Student: A tryptophan stands out on a helix of this target, an IPExxxVDY family protein from Fulvivirga. What surrounds it?

Target: MKKTKLIVDFEYDFELLGITSSAKFHKLCWSINQGLHTHLKKIEDHVAHDKTGRDMLIMNAKHEDESCEIYLYKNKSPDNESQLILPELPHFDYVLKIIGRFQTFASEEVLKQLREVKYIEYIAEISIDKLKSKDNFLH

Starting minibinder: GYQEGLKELKDYIKKVKKKDVREDQQENLDILKDFVKKDDLAKEFLEEIKEEAEEKAKKDPNFKIVVSVAEELIKILESQ

The two are predicted to dock like this:
Amino acid sequence: MKKTKLIVDFEYDFELLGITSSAKFHKLCWSINQGLHTHLKKIEDHVAHDKTGRDMLIMNAKHEDESCEIYLYKNKSPDNESQLILPELPHFDYVLKIIGRFQTFASEEVLKQLREVKYIEYIAEISIDKLKSKDNFLH
Amino acid sequence: GYQEGLKELKDYIKKVKKKDVREDQQENLDILKDFVKKDDLAKEFLEEIKEEAEEKAKKDPNFKIVVSVAEELIKILESQ
Repeated sequence: MKKTKLIVDFEYDFELLGITSSAKFHKLCWSINQGLHTHLKKIEDHVAHDKTGRDMLIMNAKHEDESCEIYLYKNKSPDNESQLILPELPHFDYVLKIIGRFQTFASEEVLKQLREVKYIEYIAEISIDKLKSKDNFLH
Repeated sequence: GYQEGLKELKDYIKKVKKKDVREDQQENLDILKDFVKKDDLAKEFLEEIKEEAEEKAKKDPNFKIVVSVAEELIKILESQ
């Protein structure tokens, strides 16, 4: 399919939240699961490509239920600290991706709940429209 | 085998007495217990927990309990 540009543009129907946290990945996953009553599980590393076209492996965890999919990404690759899934905003330690299937999860409600999570020091919505790196979040 | 080893470790975790564990060690043990309960064992997570506990054990030997539990869980994963 050579006309995937339009299909790729439709693939960006997710929301991103940036998280600042000094907690290690397992502890943040556990804390989010306690606060949102989710089941983020570590899955196989996410493969993206940096600006030079090299593979970039990113630690990630996934929650899926009938209403949504949620991914938590560690911003810096464990193999190479100069490779980030979100290089435009390197001050975030983690990025949370939310995909709503029936619009039962609104980012505002998730954001409100996440602000009560113990190990989240700062959280903010990330505007996808202007991200050059938005393809990094495609699976 | 694998199911027998996991059962043995669940029993070991239940036997760790609260009097032998401090508050910040307790959180790490609670995380480990939750991973075992939900069958969410991931080697990368267990290695993170082990590394963190090893650093803390340099000042507080009581963290060796957390290291031991993490090591046994890693062995169970590697035996599958």

Tutor: The target's W30 shares its helix with F25, H26 and K27, and nearby loops supply K24, H39, K41, K42, K118 and Y119. Every structure here is a model, and computation alone decides whether an edit strengthens, weakens or maintains binding.

Student: What comes of changing the binder's E to H at position 27 and E to K at position 52?

Tutor: The mutant badly underperforms in silico. E27, on helix 2, rests against the target's W30 and Y119, hydrogen-bonds to Y119 and forms a salt bridge with K118. E52, on helix 3, pairs with the target's K27. Losing these acids may cost both bridges, and the model cannot place the mutant reliably.

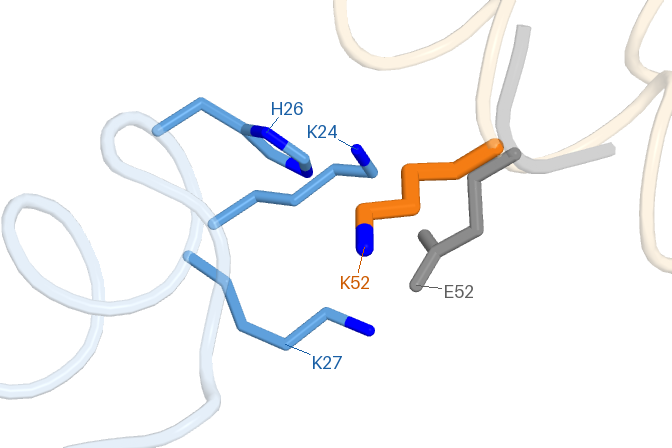
E to K at position 52, overlaid on the earlier pose near target K24, H26 and K27, with the old side chain gray, the new one orange and the target blue. Only one of the repeated predictions is pictured each time, with dashes for its possible hydrogen bonds; a bond that most other predictions lack is treated as absent in the text.

Student: And D to K at position 40?

Tutor: It comes out behind in the prediction. This loop aspartate hydrogen-bonds to the target's H39 and lies against K41. A lysine may be repelled by K41, though the mutant's pose is uncertain.

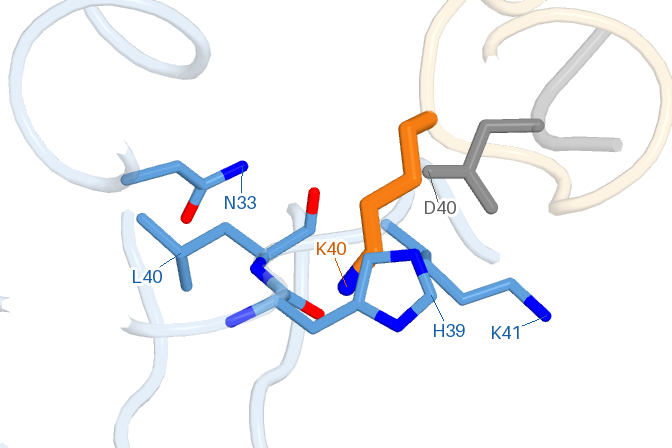
D to K at position 40, overlaid on the earlier pose near target N33, H39, L40 and K41.

Student: What about D to V at position 34?

Tutor: That is expected to reduce affinity sharply. D34 lies against the target's W30, and with valine no dependable pose emerges. Valine is greasier, but its branched shape suits helices poorly and may disturb helix 2.

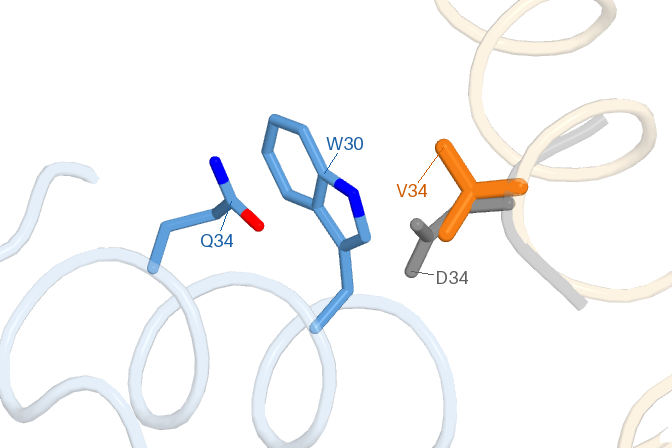
D to V at position 34, with target W30 and Q34.

Student: I to L at position 31, with E to Q at position 52?

Tutor: The pair falls far behind in the prediction. I31, on helix 2, nestles against the target's H26, K27 and W30. Leucine changes that shape, while glutamine lacks the charge to bridge to K27. The docking becomes doubtful, and either edit could be responsible.

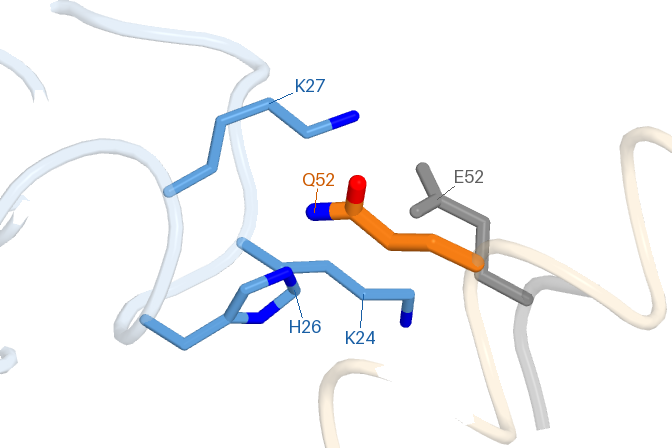
E to Q at position 52, overlaid on the earlier pose near target K24, H26 and K27.

Student: How does E to K at position 8 fare?

Tutor: It outperforms the starting design in silico and becomes the working design. Neither residue at this helix 1 position holds a lasting contact with the target, so the contacts don't explain the gain.

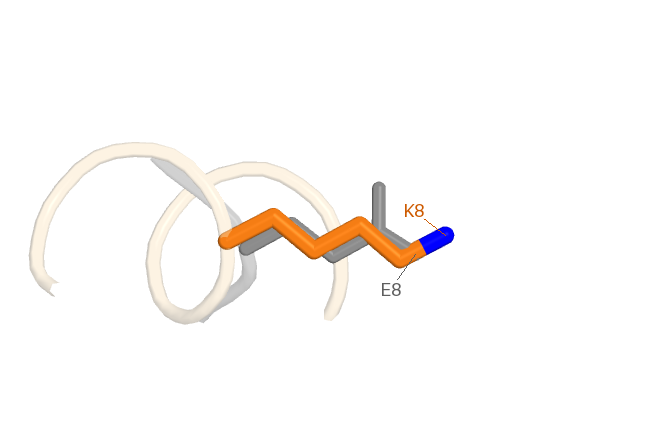
E to K at position 8, with no target residue close enough to draw.

Student: Suppose we add I to L at position 31, E to M at position 44 and E to N at position 48?

Tutor: Predicted affinity drops steeply. Besides I31's fit against W30, this alters E44, which lies along the target's K42, and E48, which hydrogen-bonds to the target's H26 and the backbone of F25 and H26. Asparagine may be too short for those bonds, but the pose is unreliable and no edit is isolated.

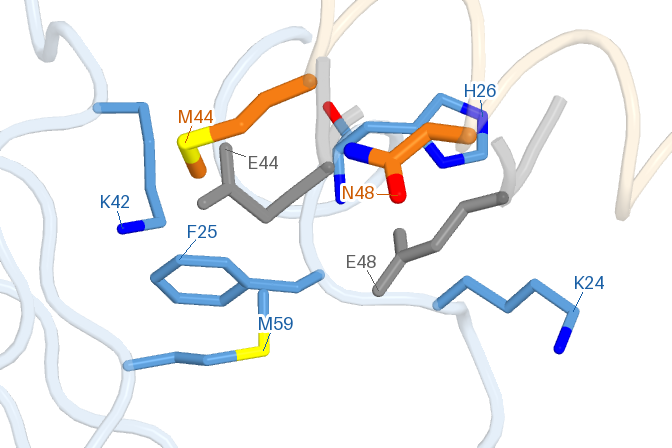
E to N at position 48 and E to M at position 44, overlaid on the earlier pose near target K24, F25, H26, K42 and M59.

Student: Just E to Q at position 44?

Tutor: This underperforms the working design in silico. E44, on helix 3, sits near the target's D45, so neutralizing it might seem helpful. Yet the pose turns uncertain, suggesting that attraction to K42 may outweigh that repulsion.

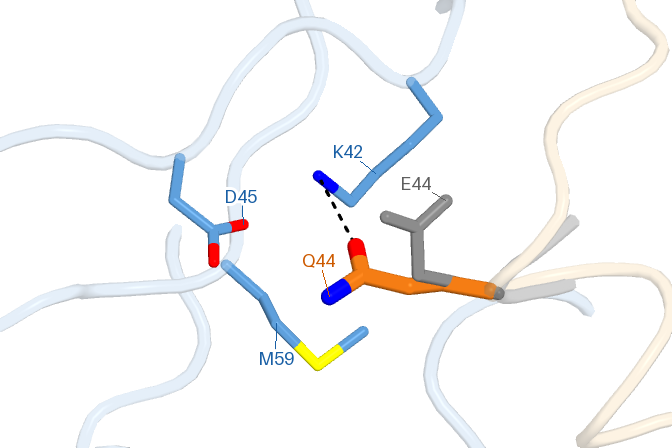
E to Q at position 44, with target K42, D45 and M59.

Student: E to D at position 27, K to D at position 38 and A to S at position 42?

Tutor: Together they are expected to reduce affinity greatly, and their placement is unclear. Aspartate keeps E27's charge but may fall short of the target's K118 and Y119. The binder's K38 and A42 touch the target's H39 and K42 respectively, so those edits could matter too.

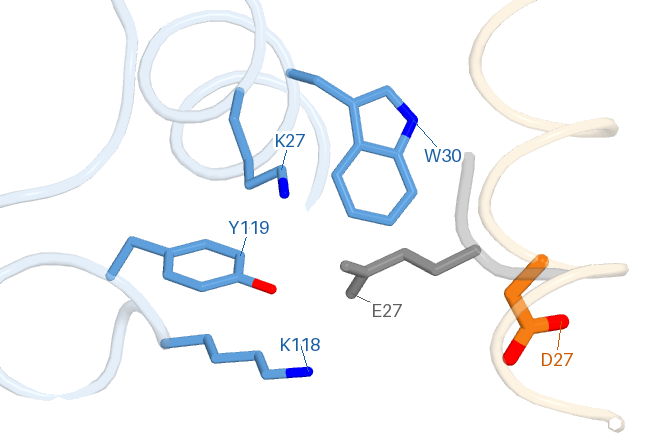
E to D at position 27, overlaid on the earlier pose near target K27, W30, K118 and Y119.

Student: And E to S at position 27 alone?

Tutor: It comes out far behind in the prediction, without a trustworthy pose. Serine has neither the charge for K118 nor the length to lie along W30 and Y119. This single edit points to E27 as an anchor.

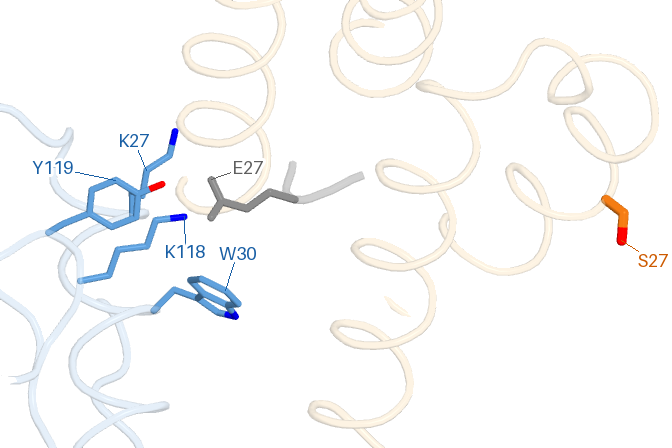
E to S at position 27, overlaid on the earlier pose near target K27, W30, K118 and Y119.

Student: What does E to W at position 52 do?

Tutor: The mutant underperforms heavily in silico. E52 lies against the target's K24 and pairs with K27. A bulky, neutral ring gives up that attraction and may crowd the lysines, though the model settles on no clear arrangement.

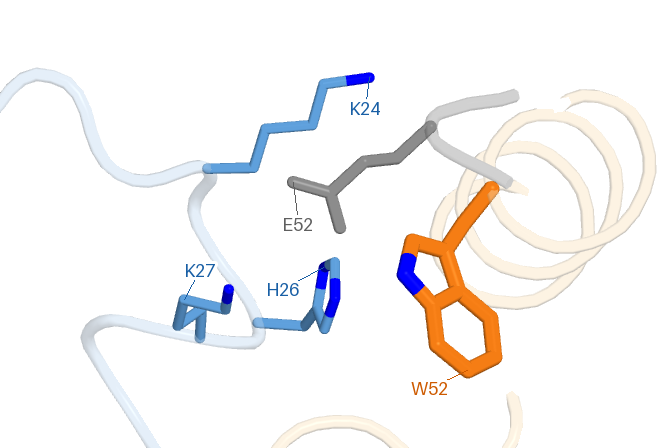
E to W at position 52, with target K24, H26 and K27.

Student: E to Y at position 44?

Tutor: Expected affinity falls a long way, and the docking is unresolved. Like glutamine, tyrosine removes the negative charge beside the target's K42. Its bulk may explain the larger loss.

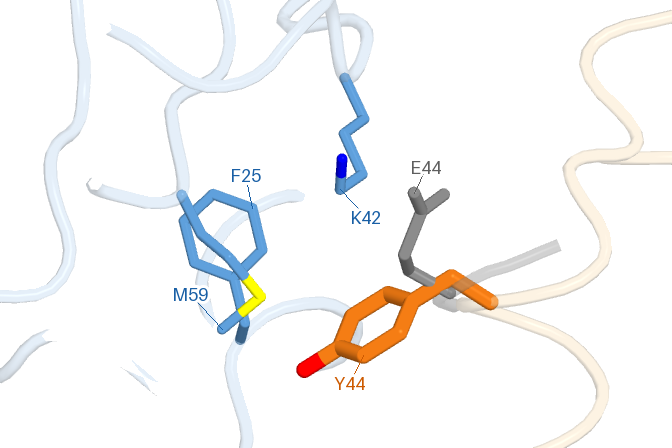
E to Y at position 44, with target F25, K42 and M59.

Student: E to I at position 27, with E to K at position 44?

Tutor: This lands well behind the working design in the prediction, with no convincing pose. Isoleucine cannot make E27's polar bonds to K118 and Y119, and lysine puts a positive charge beside the target's K42. Both may contribute.

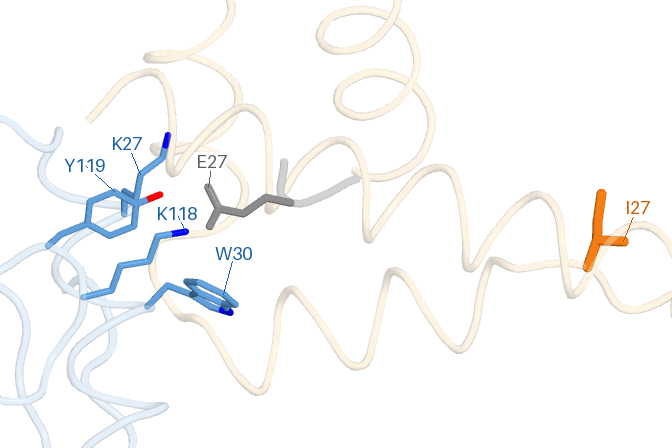
E to I at position 27, overlaid on the earlier pose near target K27, W30, K118 and Y119.

Student: N to E at position 28, with D to L at position 40?

Tutor: These are expected to enhance affinity greatly, and both join K8 in the working design. On helix 2, N28 only grazes the target's K27, whereas E28 forms a salt bridge with it and hydrogen-bonds to H26. The binder's L40 gives up aspartate's hydrogen bond but still rests on the target's H39 and K41. Meanwhile the binder's F35 gains contact with W30, and its D39 gains a salt bridge and a backbone hydrogen bond with K41. The edits arrive together, so they share the credit.

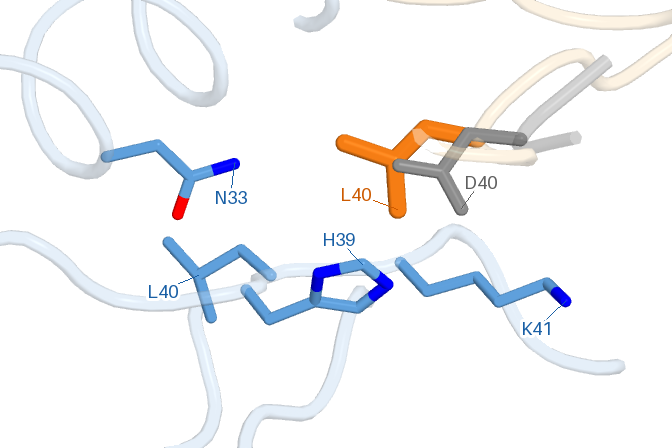
D to L at position 40, with target N33, H39, L40 and K41.

Student: G to S at position 1, Q to E at position 3 and F to W at position 63?

Tutor: The mutant comes out ahead in the prediction, so all three are kept. These positions, at the chain's start and in helices 1 and 4, make no persistent contact with the target before or after. E52 even loses its bridge to the target's K27, leaving the gain unexplained.

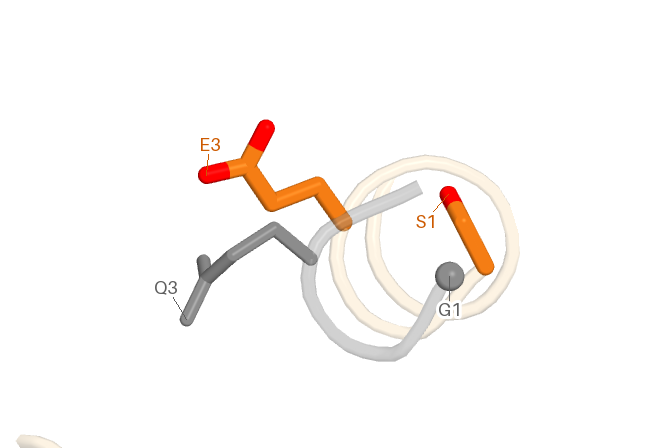
G to S at position 1 and Q to E at position 3, with no target residue close enough to draw.

Student: And E to Y at position 28?

Tutor: It underperforms in silico. Tyrosine merely brushes the target's H26 and K27, losing glutamate's hydrogen bond and salt bridge. That suggests E28 contributes in its own right.

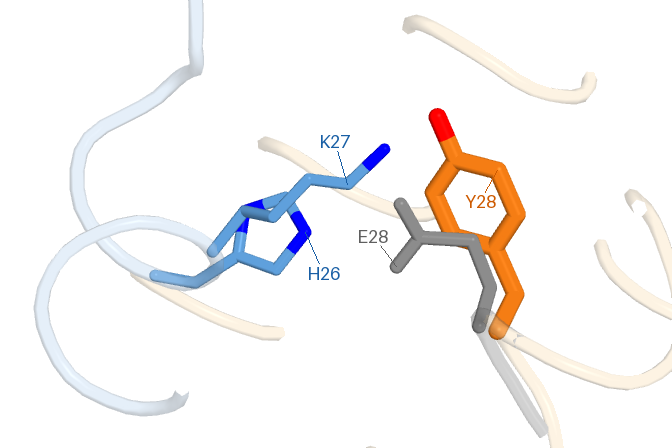
E to Y at position 28, with target H26 and K27.

Student: F to A at position 45, with E to Q at position 48?

Tutor: A large loss of affinity is predicted, and the pose becomes unreliable. F45, on helix 3, fits against the target's F25, H26, C29 and K42, a space alanine probably leaves empty. Glutamine may also weaken E48's hydrogen bonds, so the blame cannot be divided.

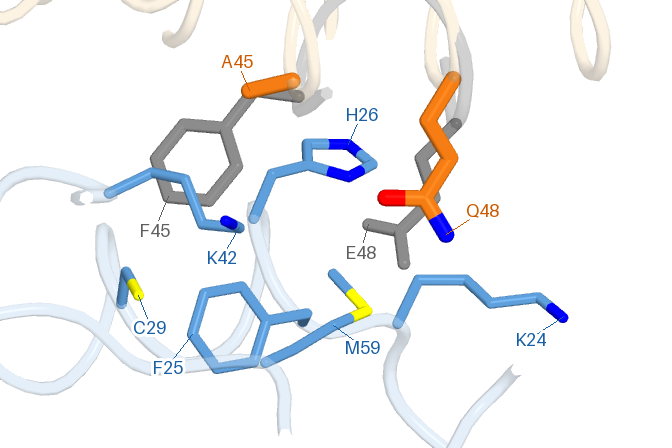
E to Q at position 48 and F to A at position 45, with target K24, F25, H26, C29, K42 and M59.

Student: Which design is best overall?

Tutor: The working design carrying S1, E3, K8, E28, L40 and W63. It far outperforms the start in silico, with a confidently modelled interface.

Final design: SYEEGLKKLKDYIKKVKKKDVREDQQEELDILKDFVKKDLLAKEFLEEIKEEAEEKAKKDPNWKIVVSVAEELIKILESQ

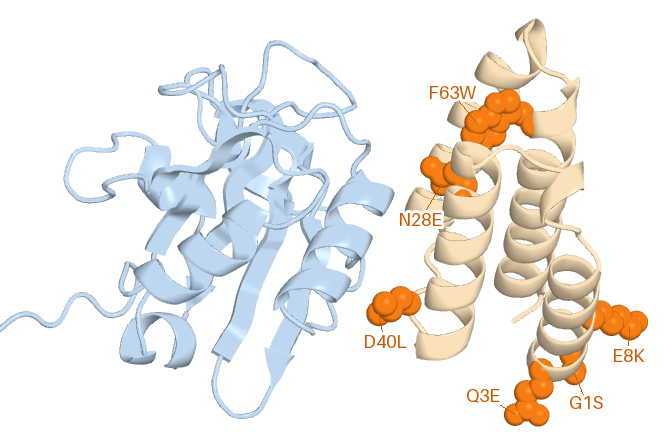
The final complex, with the target pale blue, the binder pale orange and side chains that differ from the start as orange spheres.

Student: So what does this target want from a binder?

Tutor: The predictions favor acids facing its lysines, around a snug hydrophobic center. Keep the binder's E27 for K118 and Y119, E28 for H26 and K27, and E44 beside K42. Keep D34 against W30, and E52 too, although its bridge does not persist. I31 and F35 cover W30, F45 sits by F25 and C29, and E48 bonds to the backbone of F25 and H26, though none is tested alone. At binder position 40, leucine is accepted alongside E28, while lysine is disfavored. Avoid shortening or neutralizing E27, putting valine at 34, or trading the acids at 28, 44 and 52 for aromatic rings.